# Side-chain variants of a minibinder against UPF0235 protein CL902_11025

The site on UPF0235 protein CL902_11025, from Chloroflexota, poses a mixed chemical problem. Nonpolar side chains from a helix and neighbouring strands lie among acidic residues and polar backbone groups, and a binder must accommodate them all. Here a 94-residue minibinder meets this surface mainly through its first two helices. All structures and binding effects are computed rather than measured, and may be mistaken.

Target sequence: METQNGKPAESNSTLKIRVQPRASRNQVDGFEEDTLRLRVTAPPTEGKANAGVIALLARTLGISKSRIEIIRGHNSRDKIVSIRALTAPEVLSRIEATGID

Starting binder, the initial lead: QSEREKLANVEYNLEVVAGILKKEELSKKDIGAFRFAFSDIEVFVNMIEGQLRTEPVSPELRRDTERKLRAYKRFLREFRREFERKLRERRRRQ

A model of the two together, with the target as the first chain:
Amino acid sequence: METQNGKPAESNSTLKIRVQPRASRNQVDGFEEDTLRLRVTAPPTEGKANAGVIALLARTLGISKSRIEIIRGHNSRDKIVSIRALTAPEVLSRIEATGID
Amino acid sequence: QSEREKLANVEYNLEVVAGILKKEELSKKDIGAFRFAFSDIEVFVNMIEGQLRTEPVSPELRRDTERKLRAYKRFLREFRREFERKLRERRRRQ
């Protein structure tokens, strides 16, 4: 079950986000405690804002959109996403590497 | 992702947060890493609990999983208390 460096063989993680729709640009704003704040240009309609979130996170993390799924809060600004094949420390490291602090 | 895989993720991140708490003083990066990994554990625990309520599982598997979840929740409570204590100490030193 364990991999090299103590990581699980199938490493998934989750990420709490808060989304501002109809923003002037797509942007990752930074963490407020455990929640990543995002802005997306898409309107707040269920499908468009969610697609914008997935696209923004895919670019930020350097992974394909297919590895990112909204698992809670489809109709809310407060959402939880699942990220396939990255551990929580790896997700945090990649977000911090973008210089958003 | 299977229940077994979710449990492995929980156990991995429990080790991550425990390791952070071994430090006498937490840096800003340590605080962020704790919060992120702790939140991840909470989400996975909730997902596993949801699966137990909605999916048929053998009585044996249910008992084993419920035992693990109880242990994880005890660790989470203990880790939260210790984390909050370290944060209070850090603020006093400012």

## 1. E5G

With E5G, affinity for the target will probably increase. The helix 1 glutamate lies against target E10, an unfavourable pairing of like charges. Glycine only grazes E10, and binder Q1 gains a hydrogen bond to that residue's backbone. Both changes plausibly help, and the variant becomes the current lead.

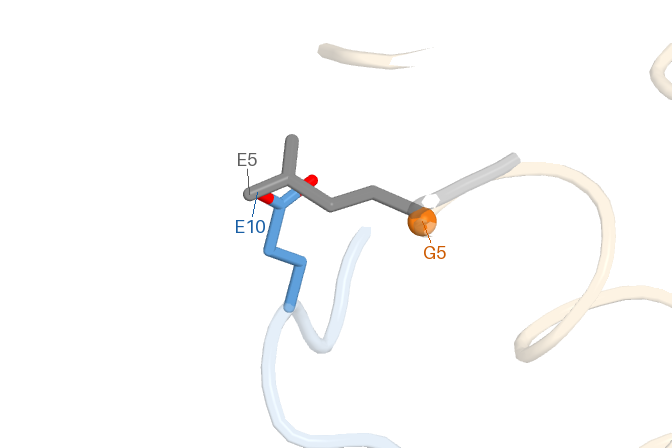
E5G beside target E10, with the old side chain in gray, the new in orange and target residues in blue. These views use one predicted model apiece and draw its polar contacts as dashes; some don't hold up in repeat predictions, and the text doesn't count them.

## 2. A8I

With A8I, predicted affinity falls sharply. The alanine lightly touches target P8, whereas the isoleucine variant cannot be placed reliably on the target. There may be too little room for a branched side chain, and alanine stays.

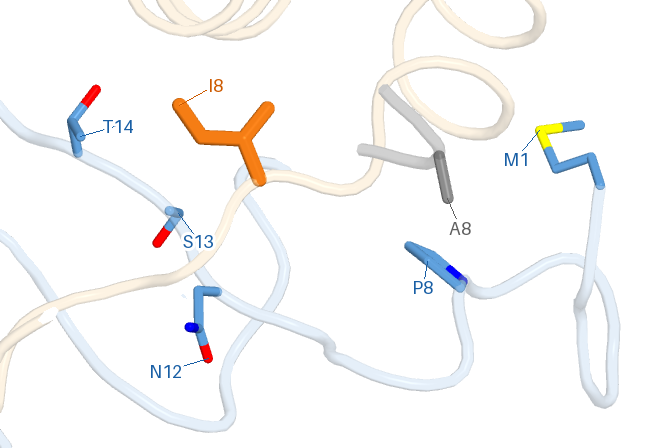
A8I overlaid on the earlier pose, with target M1, P8, N12, S13 and T14.

## 3. Y12N

Carrying Y12N, the binder is predicted to interact far more weakly than the current lead does. The tyrosine rests against target G6, K7, P8, T87 and P89; with asparagine, no dependable binding mode emerges. A small amide probably cannot span these segments as the aromatic ring does.

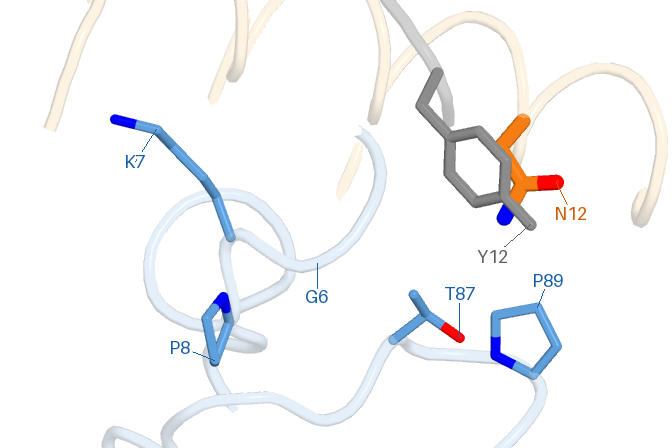
Y12N with target G6, K7, P8, T87 and P89.

## 4. G5H

After G5H, affinity will probably decrease greatly. Histidine, like glycine, only brushes target E10, but binder Q1 loses its hydrogen bond to the E10 backbone. That bond is also absent with glutamate at position 5, suggesting that glycine offers room or flexibility beyond simply removing a charge.

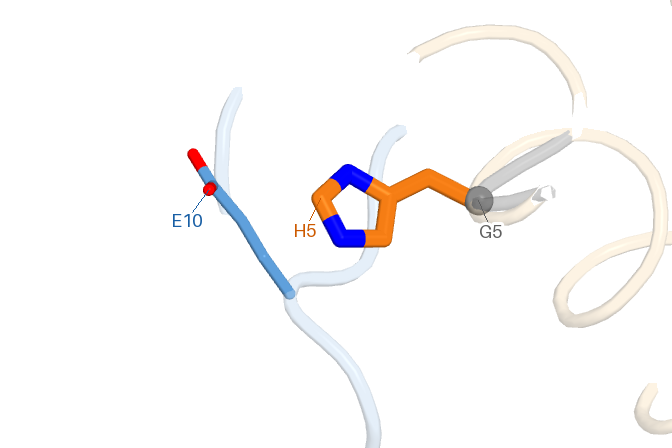
G5H beside target E10.

## 5. N9D

With N9D, modelled affinity drops steeply. The asparagine hydrogen-bonds to the backbone of target N12, while the aspartate variant has no well-defined placement. Aspartate lacks the amide's donor group and brings negative charge near target E10, either of which could be responsible.

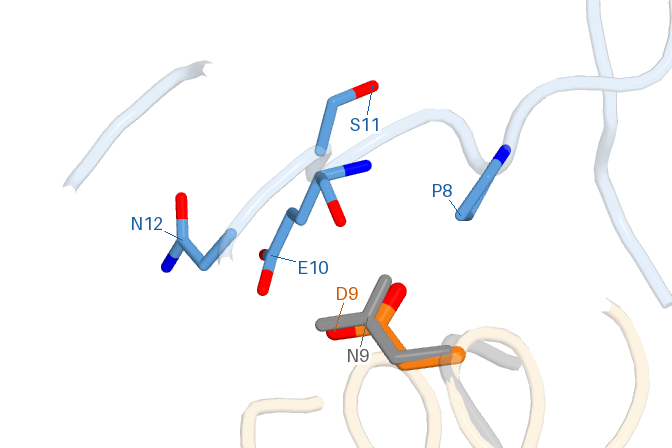
N9D overlaid on the earlier pose, with target P8, E10, S11 and N12.

## 6. G32R

Carrying G32R, the binder forms a predicted interaction far stronger than that of the current lead. Glycine in helix 2 scarcely reaches target L92. Arginine lies against target F31 and L92 and forms a salt bridge with E96, so its long aliphatic stem and positive tip appear to suit this nonpolar patch with an acidic rim. The current lead is now E5G/G32R.

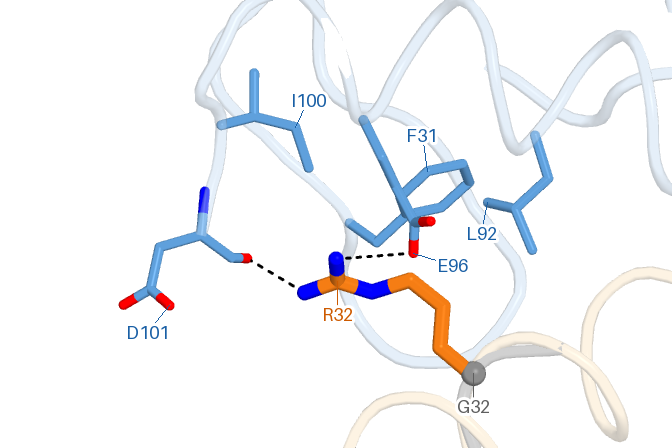
G32R with target F31, L92, E96, I100 and D101.

## 7. S39A

After S39A, affinity will probably stay about the same. Alanine keeps the serine's contact with target D34 but gives up the hydrogen bond to it. That bond apparently adds little, perhaps because water competes for it. The mutation is not retained.

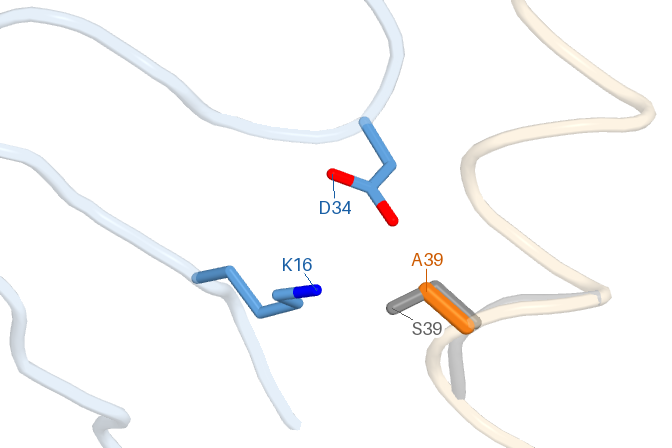
S39A with target K16 and D34.

## 8. N46H

With N46H, computed affinity stays roughly where it was. The asparagine has no persistent target contact in the current lead; histidine hydrogen-bonds to target R72, and binder N9 picks up contact with target P8. These additions bring no evident advantage, so the lead is unchanged.

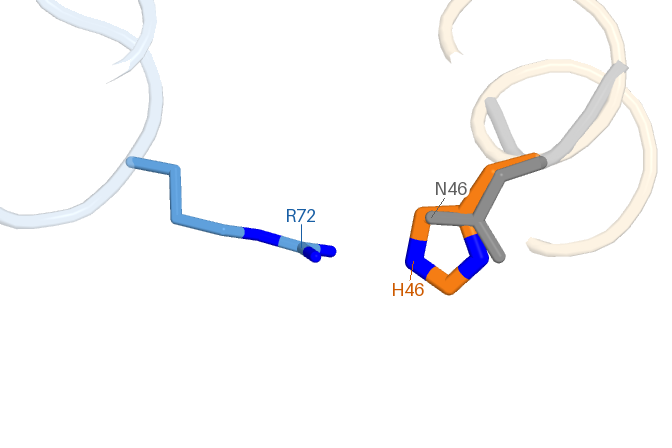
N46H beside target R72.

## 9. N13L

Carrying N13L, the binder is expected to bind more weakly than the current lead. Both side chains only skim target A88 and P89, so leucine gains no real nonpolar packing. Meanwhile, neighbouring binder Y12 loses contact with target P89, which may explain the decline.

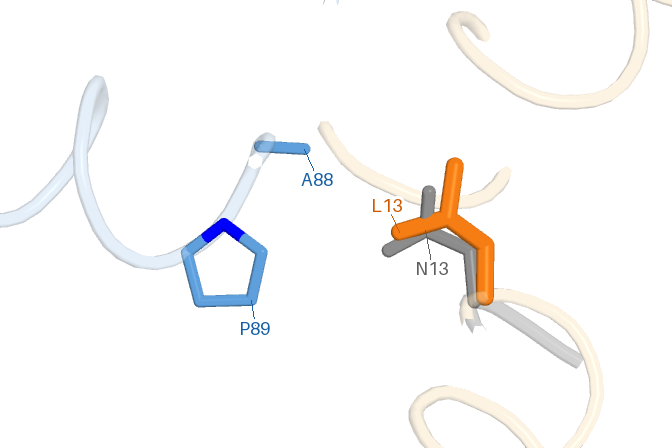
N13L with target A88 and P89.

## 10. A8L

Following A8L, affinity will probably decrease. Alanine sits against target P8 in the current lead, but leucine finds no lasting contact. Together with A8I, this suggests that the position needs a small side chain more than a strongly hydrophobic one.

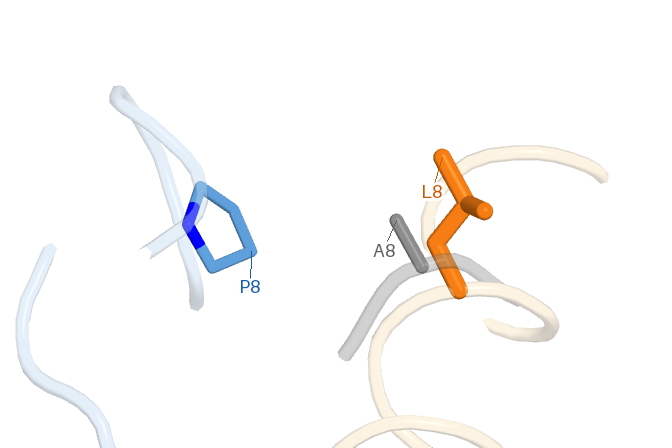
A8L beside target P8.

## 11. V43T

With V43T, predicted affinity is essentially unchanged. Valine contacts target T14 and I80, whereas threonine keeps only T14. The similar size and branching of the two side chains may make the hydroxyl tolerable. Valine remains in the lead.

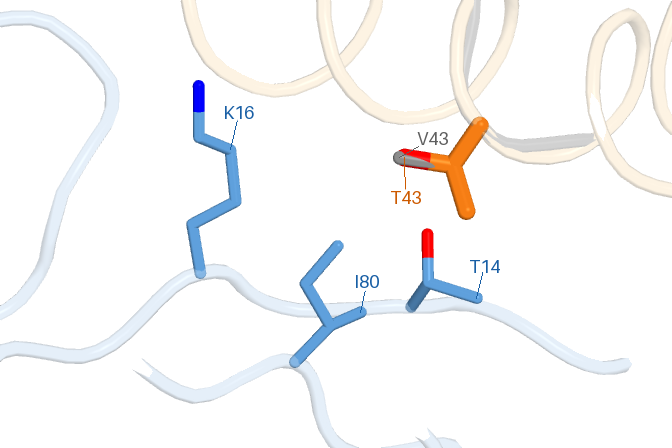
V43T with target T14, K16 and I80.

## 12. Q1M

Carrying Q1M, the binder forms a weaker modelled interaction than the current lead. Methionine lies against target E10 and N12 but loses the glutamine's hydrogen bonds to N12 and the E10 backbone. Binder A8 also loses its packing against target P8. New hydrogen bonds from binder S2 to target E10 apparently do not compensate.

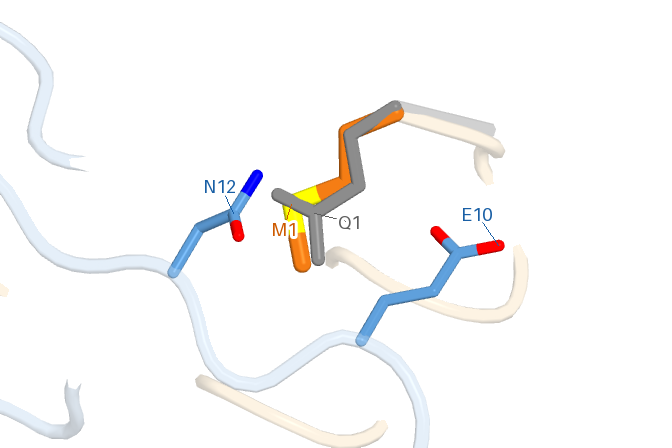
Q1M with target E10 and N12.

## 13. D40L

After D40L, affinity is expected to decrease greatly. The helix 2 aspartate contacts target S13 and A88 and hydrogen-bonds to the side chain and backbone of T14. The leucine variant settles into no convincing arrangement. This step alone cannot distinguish lost hydrogen bonding from excess bulk as the cause.

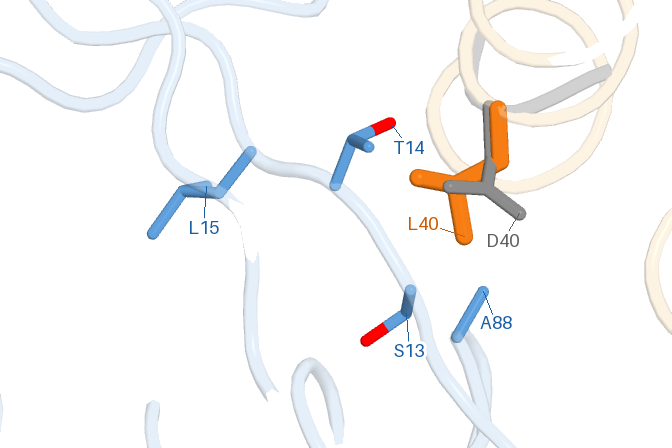
D40L overlaid on the earlier pose, with target S13, T14, L15 and A88.

## 14. V43A

With V43A, computed affinity falls far below that of the current lead. Valine covers target T14 and I80, and trimming it to alanine leaves the binder's position uncertain. Since threonine is tolerated, filling this space seems to matter more than being strictly nonpolar.

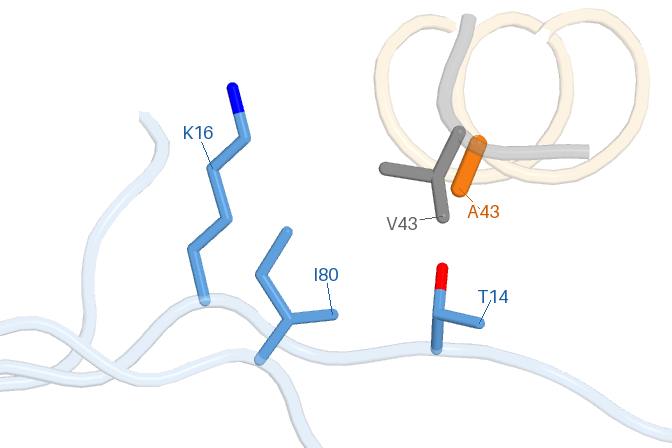
V43A overlaid on the earlier pose, with target T14, K16 and I80.

## 15. D40V

Carrying D40V, the binder is predicted to interact more strongly than the current lead does. Valine makes only glancing contact with target S13, T14 and A88, and the hydrogen bonds to T14 disappear. Packing is also lost between binder A8 and target P8, and between binder F44 and target T14.

The contacts do not explain the gain. Possibly valine avoids the cost of partly burying a charge while fitting where the longer leucine cannot. The mutation joins the current lead.

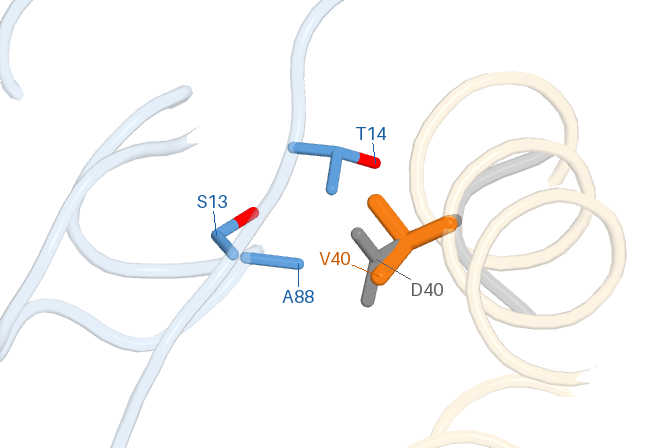
D40V with target S13, T14 and A88.

## 16. K29D

Following K29D, affinity will probably decrease sharply. The helix 2 lysine just reaches target E96, and the aspartate variant yields no reliable complex. Reversing the charge likely turns attraction into repulsion, which can act without close packing. Lysine is kept.

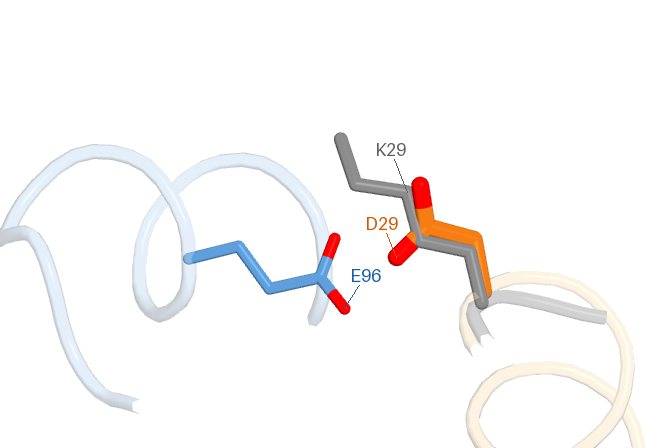
K29D overlaid on the earlier pose, with target E96.

## Final design and interface preferences

The best design of the series is E5G/G32R/D40V. It has a confidently modelled interface and is predicted to bind far more strongly than the starting binder.

Final sequence: QSERGKLANVEYNLEVVAGILKKEELSKKDIRAFRFAFSVIEVFVNMIEGQLRTEPVSPELRRDTERKLRAYKRFLREFRREFERKLRERRRRQ

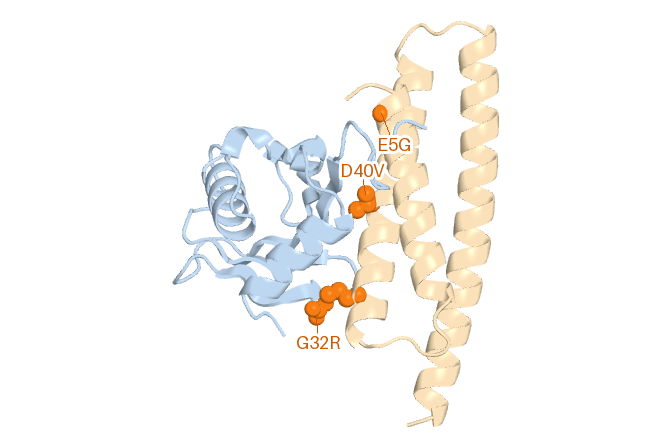
The final complex, with the target in pale blue, the binder in pale orange and side chains that differ from the start as orange spheres.

At the binder's N-terminus and along helix 1, the predictions favour amides at positions 1 and 9, which hydrogen-bond to target E10 and N12. They also favour small residues in between, glycine at 5 and alanine at 8, and a broad aromatic ring at 12 against the target's G6–P8 loop.

Along helix 2, they favour positive charge at 29 and 32 near target E96, with arginine at 32 also covering target F31 and L92. Compact, branched side chains suit position 40 (valine) and position 43 (valine or threonine). Binder F36 lies against target L15, F31, A88, V91 and L92, and binder V16 against target P89; both look like nonpolar anchors, although neither is varied here.

The predictions disfavour bulk at binder positions 5 and 8, leucine at 13 or 40, aspartate at 9 or 29, methionine at 1, and shrinking the side chain at 12 or 43. Hydrogen bonds at 39 and 46 make little computed difference, so matching size and charge appears a better guide than adding contacts.